# Fitting a nanobody to the helical face of a DUF1330 protein

A surface that mixes oily side chains with charged ones poses a choice at every contact: should a binder cover it with carbon or offer a hydrogen bond? The target here, a DUF1330 domain-containing protein from Pseudomonadota, presents helices on which leucine, valine, proline and methionine lie among glutamates and lysines. All structures and binding outcomes below are computed predictions, with no assay behind them.

Target sequence: MPAYMIVEVETTDEALMAEYRKHTPGLVAKFGGKFIVRGGKTRTLEGGWTPPRVVVLEFPSYEAAEKFYESPEYKPVLEMRLKAGKSKAILVDGHSG

Starting nanobody (VHH): QVQLVETGGGLVQAGGSLRLSCAASGNLSNILYEGWYRQAPGKQRELVAAIFSNGYIIYADSVQGRFTISRDNAKNAVYLQMNSLTPEDTAVYFCNAALRSASGGGVVQSYWGQGTQVTVSS

In silico complex, binder last:
Amino acid sequence: MPAYMIVEVETTDEALMAEYRKHTPGLVAKFGGKFIVRGGKTRTLEGGWTPPRVVVLEFPSYEAAEKFYESPEYKPVLEMRLKAGKSKAILVDGHSG
Amino acid sequence: QVQLVETGGGLVQAGGSLRLSCAASGNLSNILYEGWYRQAPGKQRELVAAIFSNGYIIYADSVQGRFTISRDNAKNAVYLQMNSLTPEDTAVYFCNAALRSASGGGVVQSYWGQGTQVTVSS
């Protein structure tokens, strides 16, 4: 079953965040993932939820997404994002219907 | 194919210093970063330091200010200078390199050395 990593990002260091984004496609691909949303346009429909940037990654399984996030290969790159901005991230199972 | 060989581990008293070296050979095109990890008995492998191809450097909080990562491109070598060592730094230290594959859409390939033991006695 596919699983999804949903990330909301507020950038505080644009140059560092741009550098971070260069590294993620190859790492995401290593674990079978792909970008479904990568900073596309957003519109708040209700609830006052106004994230500045949203990324959605699709992985072939919840376990694959966990392995990506926890991988030693991702760790230095993740640290770059954490220094370049504020973010919230969750991992959620997909639905097959 | 990339091979990584660590040297410089050993036994040192608390407060002492060691310098680890990692010699890289093979096809080193498209490096994303090179780094050092460590694994203490009963613990998971953890990041110590990494240096990115553009020169950006990351350190784990526990080693910030005590350890310095550097790179010598002429020798294809990465170094970890470890100062003010404590027994909590005792671990096997692994050199790591991550490279972007020229084929397959730039998928990352990861290479690891065999590890070198660092033991810090009180």
């Amino acid at each position: 079953m596919p699983a999804y990593m949903i990330v909301e990002v507020e950038t505080t260091d644009e140059a560092l965040m741009a550098e971070y984004r260069k590294h993620t496609p190859g790492l995401v691909a290593k674990f079978g993932g792909k970008f479904i949303v990568r900073g596309g346009k957003t519109r708040t429909l209700e609830g006052g939820w106004t994230p500045p940037r949203v990324v959605v990654l699709e992985f072939p399984s919840y376990e694959a997404a966990e392995k990506f996030y926890e991988s030693p290969e991702y760790k230095p790159v993740l640290e770059m994002r954490l220094k370049a901005g504020k973010s919230k991230a969750i991992l959620v199972d997909g639905h097959s219907g | 194919q990339v091979q990584l060989v660590e040297t410089g581990g050993g036994l040192v008293q608390a407060g002492g210093s060691l310098r680890l070296s990692c010699a890289a050979s093979g096809n080193l095109s498209n490096i994303l970063y090179e780094g050092w990890y460590r694994q203490a008995p009963g613990k998971q492998r953890e990041l110590v330091a990494a240096i990115f191809s553009n020169g950006y450097i990351i350190y784990a909080d526990s080693v910030q200010g005590r350890f310095t990562i550097s790179r010598d491109n002429a020798k294809n070598a990465v170094y970890l200078q470890m100062n003010s060592l404590t027994p909590e730094d005792t671990a096997v230290y692994f050199c790591n390199a991550a490279l972007r594959s020229a084929s397959g859409g730039g998928v990352v390939q990861s290479y690891w050395g065999q590890g070198t033991q660092v033991t810090v006695s009180s």

Numbering runs sequentially along each chain, not by an antibody scheme. In the starting model, all three binding loops (CDR1, CDR2 and CDR3) meet the target, as do the nanobody's framework residues Y37, L47 and W112. Each candidate makes one or two swaps in the best nanobody so far, called the baseline.

## 1. N54→S/A102→S

In CDR2, N54 rests against target E19 and hydrogen-bonds to it, while A102 in CDR3 has no lasting contact. For this pair, the model expects binding to rise, and the candidate becomes the baseline.

S54 keeps the hydrogen bond without the packing, and S102 stays off the target. A short hydroxyl side chain may serve the glutamate with less crowding, though neither swap is tested alone.

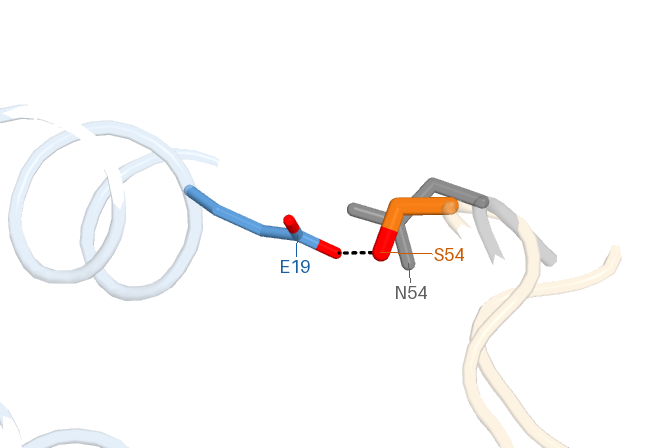
The N54→S swap beside target E19, with the old side chain in gray, the new one in orange and target residues in blue. Here and below, any dashes link polar atoms that lie close in one sampled model; the discussion ignores those that don't recur across predictions.

## 2. Y56→V/I58→R

Both positions lie in CDR2, where Y56 covers target L16 and M80, and I58 lies against target E79 and K83. For this variant, predicted binding deteriorates sharply, so the baseline stays.

The model cannot place the nanobody reliably, leaving no new contacts to read. Shrinking a ring over a nonpolar patch could be costly, as could bringing arginine near a lysine, but both explanations are conjecture.

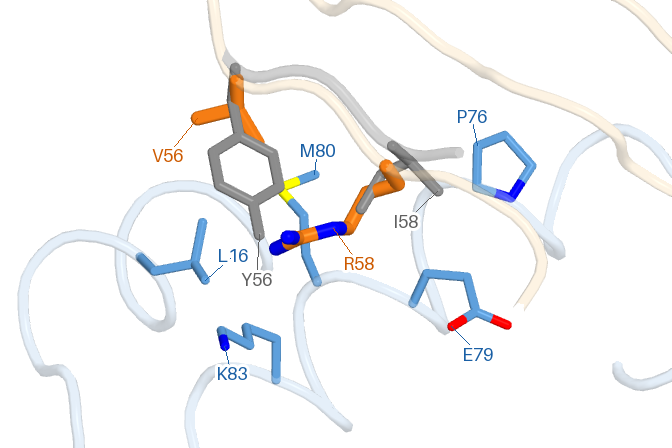
The Y56→V/I58→R swaps, shown with target L16, P76, E79, M80 and K83.

## 3. Y56→F/A98→L

Y56 sits on target L16 and M80, whereas A98 in CDR3 has no stable partner. This candidate is predicted to outperform the baseline, and both swaps carry forward.

F56 retains the tyrosine's contacts without its hydroxyl, and L98 reaches target L27 and E73. Nearby, binder V108 takes over from V107 against target K30 but loses its backbone hydrogen bond to target G26. Leucine plausibly fills unused space, although the credit cannot be divided between the swaps.

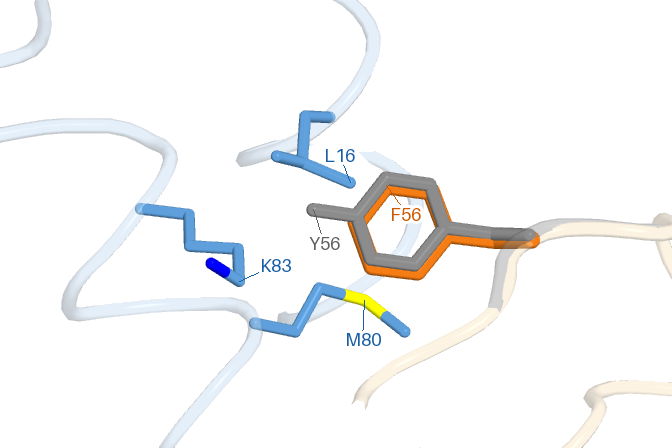
The Y56→F swap, shown with target L16, M80 and K83.

## 4. V108→T

V108 in CDR3 nestles against target G26, L27 and K30. In terms of modelled binding, V108→T is a step backward, and it is dropped.

T108 touches only target G26. Threonine has nearly the shape of valine, with a hydroxyl replacing one methyl, so this swap mostly probes polarity. The target's leucine and the carbon stem of its lysine apparently prefer a nonpolar neighbor.

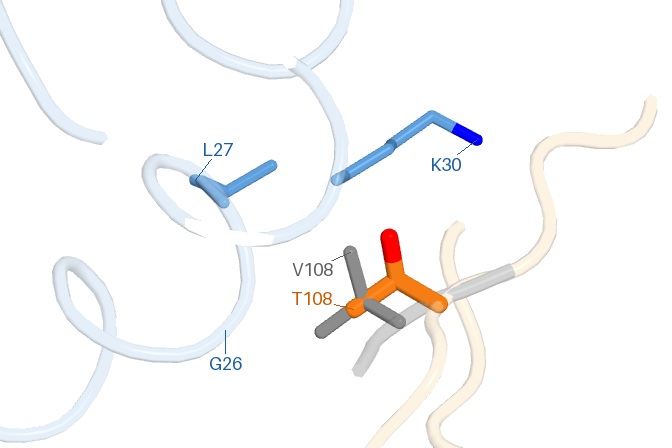
The V108→T swap beside target G26, L27 and K30.

## 5. S54→Y

S54 in CDR2 makes a hydrogen bond to target E19. With tyrosine there, the model expects binding to fall, so serine remains.

Y54 leans on target E19 and H23, but the hydrogen bond is gone. Both side chains carry a hydroxyl, yet tyrosine probably holds it too far out to meet the carboxylate, and the added packing does not seem to compensate.

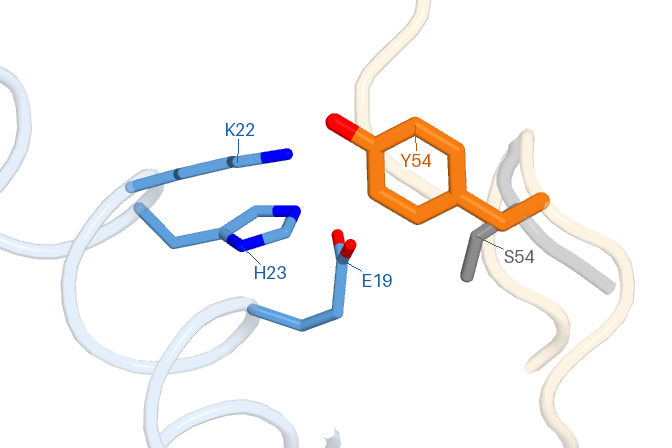
The S54→Y swap, shown with target E19, K22 and H23.

## 6. L98→A/G104→P

Within CDR3, L98 touches target L27 and E73, while G104 makes no persistent contact. For this variant, computed binding deteriorates greatly, and neither swap is kept.

A98 loses both of the leucine's partners, and P104 finds none. Contact with target K30 also shifts from binder V108 to V107. The lost packing is a likely cost, and replacing flexible glycine with rigid proline may strain the loop as well.

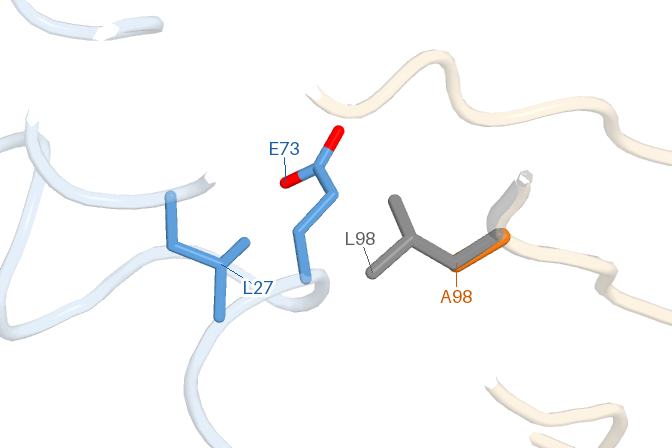
The L98→A swap beside target L27 and E73.

## 7. F56→M/V108→T

F56 in CDR2 covers target L16 and M80, and V108 in CDR3 meets target G26, L27 and K30. The pair is predicted to underperform the baseline and is set aside.

M56 preserves the ring's partners, while T108 again holds only target G26. Since the threonine swap is unfavorable by itself, it could explain the result, leaving the merit of methionine unsettled.

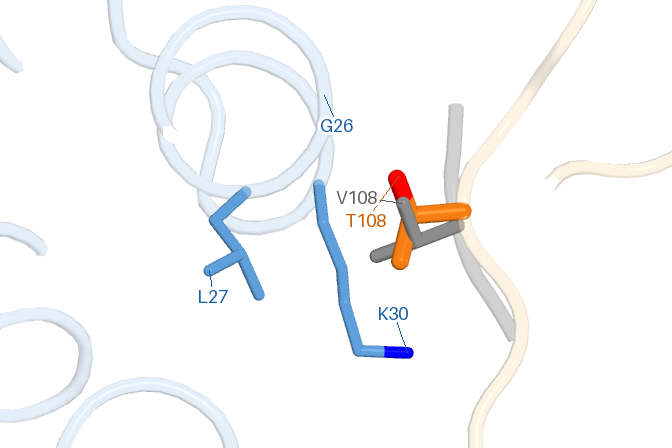
The V108→T swap in this candidate, with target G26, L27 and K30.

## 8. Y33→A/L98→F

Y33 in CDR1 hydrogen-bonds to the backbone of target E73 and lies against that residue and target P76. L98 spans target L27 and E73. In predicted binding, this pair is a large step backward, and the baseline stands.

A33 loses all of the tyrosine's contacts. F98 touches target P72 and E73 but leaves target L27. Removing a residue that supplies both packing and a hydrogen bond probably hurts, and the new ring may fit poorly where leucine sat.

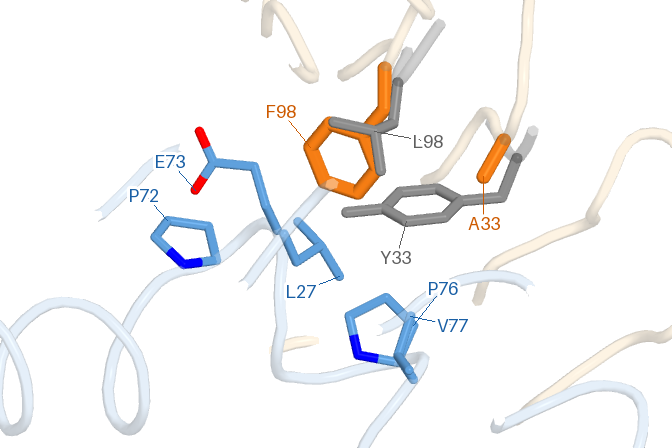
The Y33→A/L98→F swaps among target L27, P72, E73, P76 and V77.

## 9. L32→I/A50→T

L32 in CDR1 touches target H23, and A50 in CDR2 sits against target P76. For these swaps, the model expects binding to fall steeply, and both are discarded.

No dependable arrangement of the complex emerges, so contacts cannot explain the loss. One possibility is that branched threonine lacks room beside target P76, which binder Y33, L47 and F52 also surround.

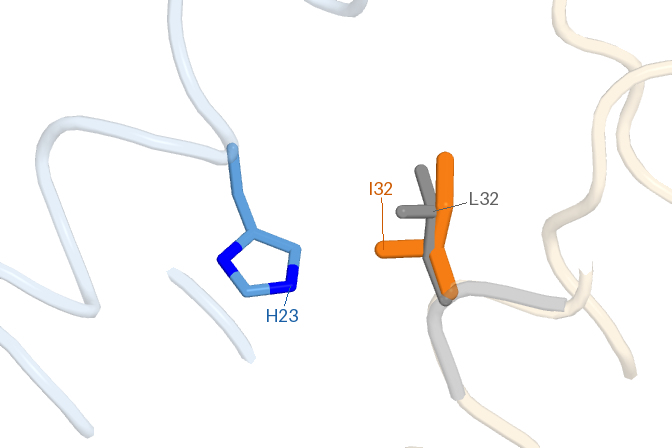
The L32→I swap near target H23, with the variant laid onto the earlier design's pose.

## 10. F56→S/L98→A

F56 lies over target L16 and M80, and L98 reaches target L27 and E73. For this variant, binding probably deteriorates, according to the model, and the baseline is retained.

Both sets of contacts vanish, although S56 gains a hydrogen bond to target E19 and binder V108 regains its backbone bond to target G26. These bonds apparently cannot replace the lost packing. The setback is milder than in candidate 6, which shares L98→A, hinting that the proline there carries its own cost.

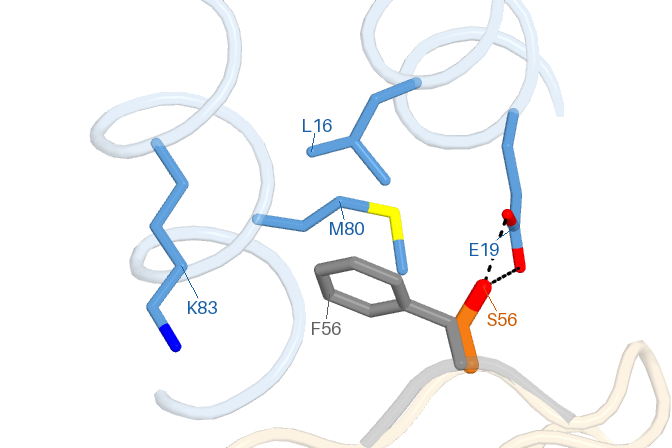
The F56→S swap, shown with target L16, E19, M80 and K83.

## 11. S110→V

S110 in CDR3 touches target E73 and hydrogen-bonds to it. The valine candidate is predicted to outperform the baseline and takes its place.

V110 stays against target E73 without the hydrogen bond. Binder V107 picks up target K30, while binder L98 lets go of target E73. An exposed hydrogen bond competes with water and can be worth little, so covering the glutamate's carbon stem may be the better bargain.

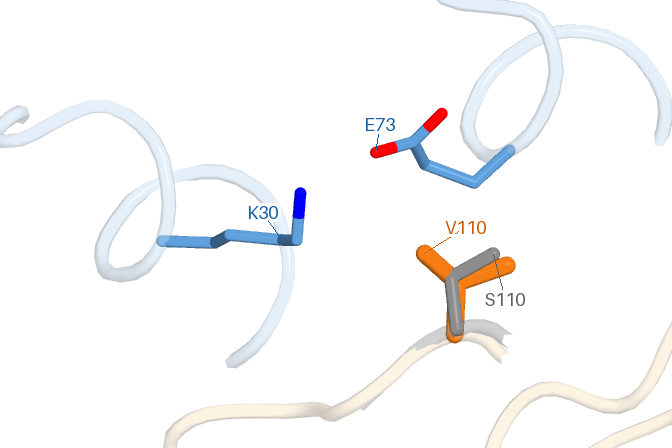
The S110→V swap beside target K30 and E73.

## 12. G105→S/V107→L

In CDR3, G105 has no regular partner and V107 touches target K30. In terms of computed binding, the pair is neither a gain nor a loss, so the baseline is unchanged.

S105 remains unengaged, and L107 rests on target A29 in place of K30. Trading one peripheral contact for another plausibly leaves the balance about even.

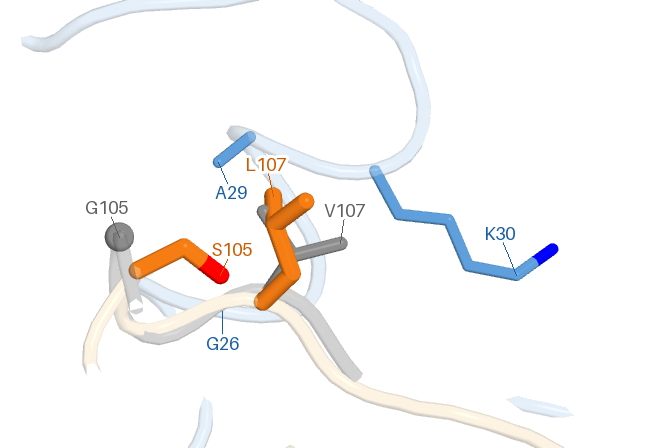
The G105→S/V107→L swaps, shown with target G26, A29 and K30.

## 13. L32→V/S101→G

L32 in CDR1 meets target H23, while S101 in CDR3 makes no sustained contact. For this pair, the model expects binding to rise, and both swaps join the baseline.

V32 still touches target H23, and G101 stays free. Elsewhere, binder F56 gains target K83, binder V107 gains target A29, and binder V108 recovers its backbone bond to target G26, though binder Y37 loses target P76. A smaller side chain or a more flexible loop may let the interface settle differently, but the two effects cannot be separated.

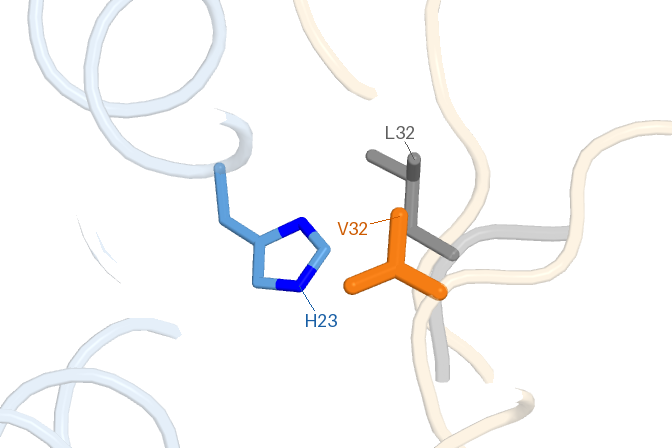
The L32→V swap beside target H23.

## 14. Y33→H/F56→V

Y33 bonds to the backbone of target E73 and covers target E73, P76 and V77. F56 spans target L16, M80 and K83. For this variant, predicted binding deteriorates severely, so both original rings stay.

H33 keeps the hydrogen bond, but its packing shrinks to target P76. V56 touches target L16, E19 and M80, while binder V32 and L98 lose target H23 and L27, respectively. The surviving bond does not rescue the candidate, suggesting that broad aromatic surface matters at one or both positions.

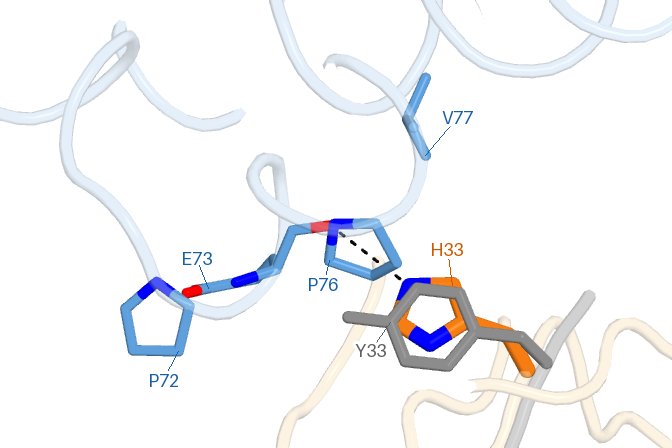
The Y33→H swap among target P72, E73, P76 and V77.

## 15. L98→I/V108→P

In CDR3, L98 touches target L27, and V108 meets target G26, L27 and K30 while bonding to the glycine's backbone. This candidate is predicted to underperform the baseline by a wide margin and is not adopted.

I98 contacts target E73 instead of L27. P108 loses target K30 and the backbone bond, consistent with proline having no amide hydrogen to donate. Either swap could account for much of the decline.

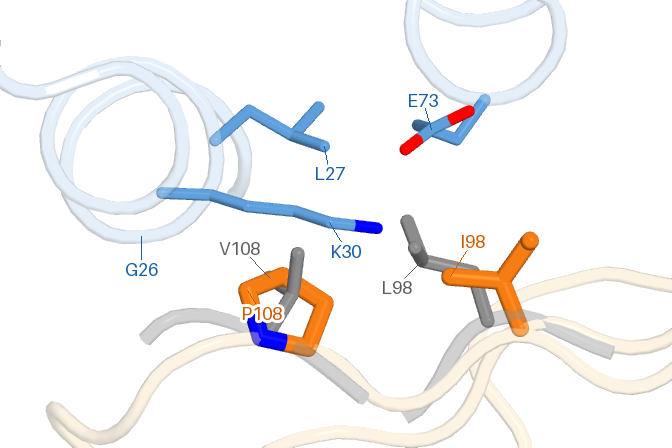
The L98→I/V108→P swaps, shown with target G26, L27, K30 and E73.

## 16. R100→N/V110→T

R100 in CDR3 only grazes target H23, and V110 lies against target E73. In modelled binding, these swaps are a step backward, and neither carries forward.

N100 has no stable contact, and T110 still touches target E73, which gains binder L98 as a neighbor but loses packing from binder Y33. Since valine also beats serine at position 110, restoring a hydroxyl there is a reasonable suspect.

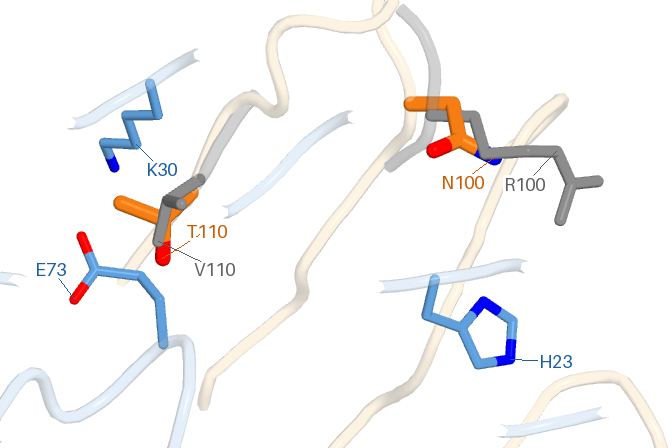
The R100→N/V110→T swaps, shown with target H23, K30 and E73.

## 17. R100→P

This swap changes only R100, with its glancing contact to target H23. The model expects binding to hold about level, and the baseline stays.

P100 does not engage the target, while binder V110 gains target K30. The arginine thus seems to contribute little, which supports, without proving, the suspicion that threonine causes the loss in candidate 16.

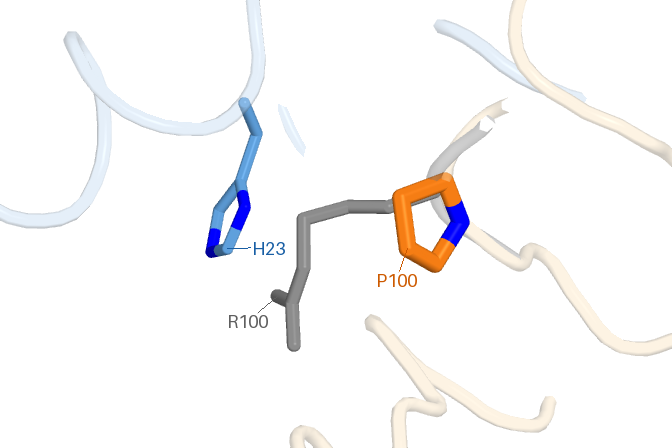
The R100→P swap near target H23.

## The resulting design

The best design is candidate 13, which carries L32→V/N54→S/Y56→F/A98→L/S101→G/A102→S/S110→V relative to the start. Its predicted binding is far better than the starting nanobody's, and its interface is modelled with confidence.

Final sequence: QVQLVETGGGLVQAGGSLRLSCAASGNLSNIVYEGWYRQAPGKQRELVAAIFSSGFIIYADSVQGRFTISRDNAKNAVYLQMNSLTPEDTAVYFCNALLRGSSGGGVVQVYWGQGTQVTVSS

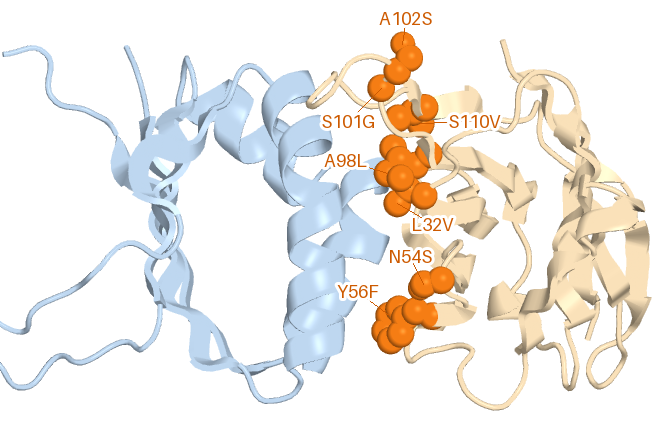
The whole final complex, with the target in pale blue, the nanobody in pale orange and the side chains that differ from the start as orange spheres.

## What this target wants from a binder

The predictions favor broad nonpolar coverage with a few well-placed hydrogen bonds. Binder Y33 supplies both, covering target E73, P76 and V77 while bonding to the backbone. Binder Y37, L47, A50, F52, I58 and W112 complete the contact along that stretch, though none is varied alone.

On the binder, the favored choices are phenylalanine at 56 over target L16 and M80, leucine at 98 reaching target L27, and valine at 108 and 110, where even the target's charged residues appear to suit a nonpolar neighbor. Position 54 does best with a small hydrogen-bond donor for target E19, and valine serves at 32 beside target H23. Binder positions 100, 105 and 107 tolerate at least some change.

Single swaps argue against a hydroxyl at binder position 108 or 110 and a bulky ring at 54. With less certainty, because the swaps come in pairs, the predictions also discourage shrinking the rings at 33 and 56, replacing leucine at 98, placing proline at 104 or 108, and introducing threonine at 50 or arginine at 58.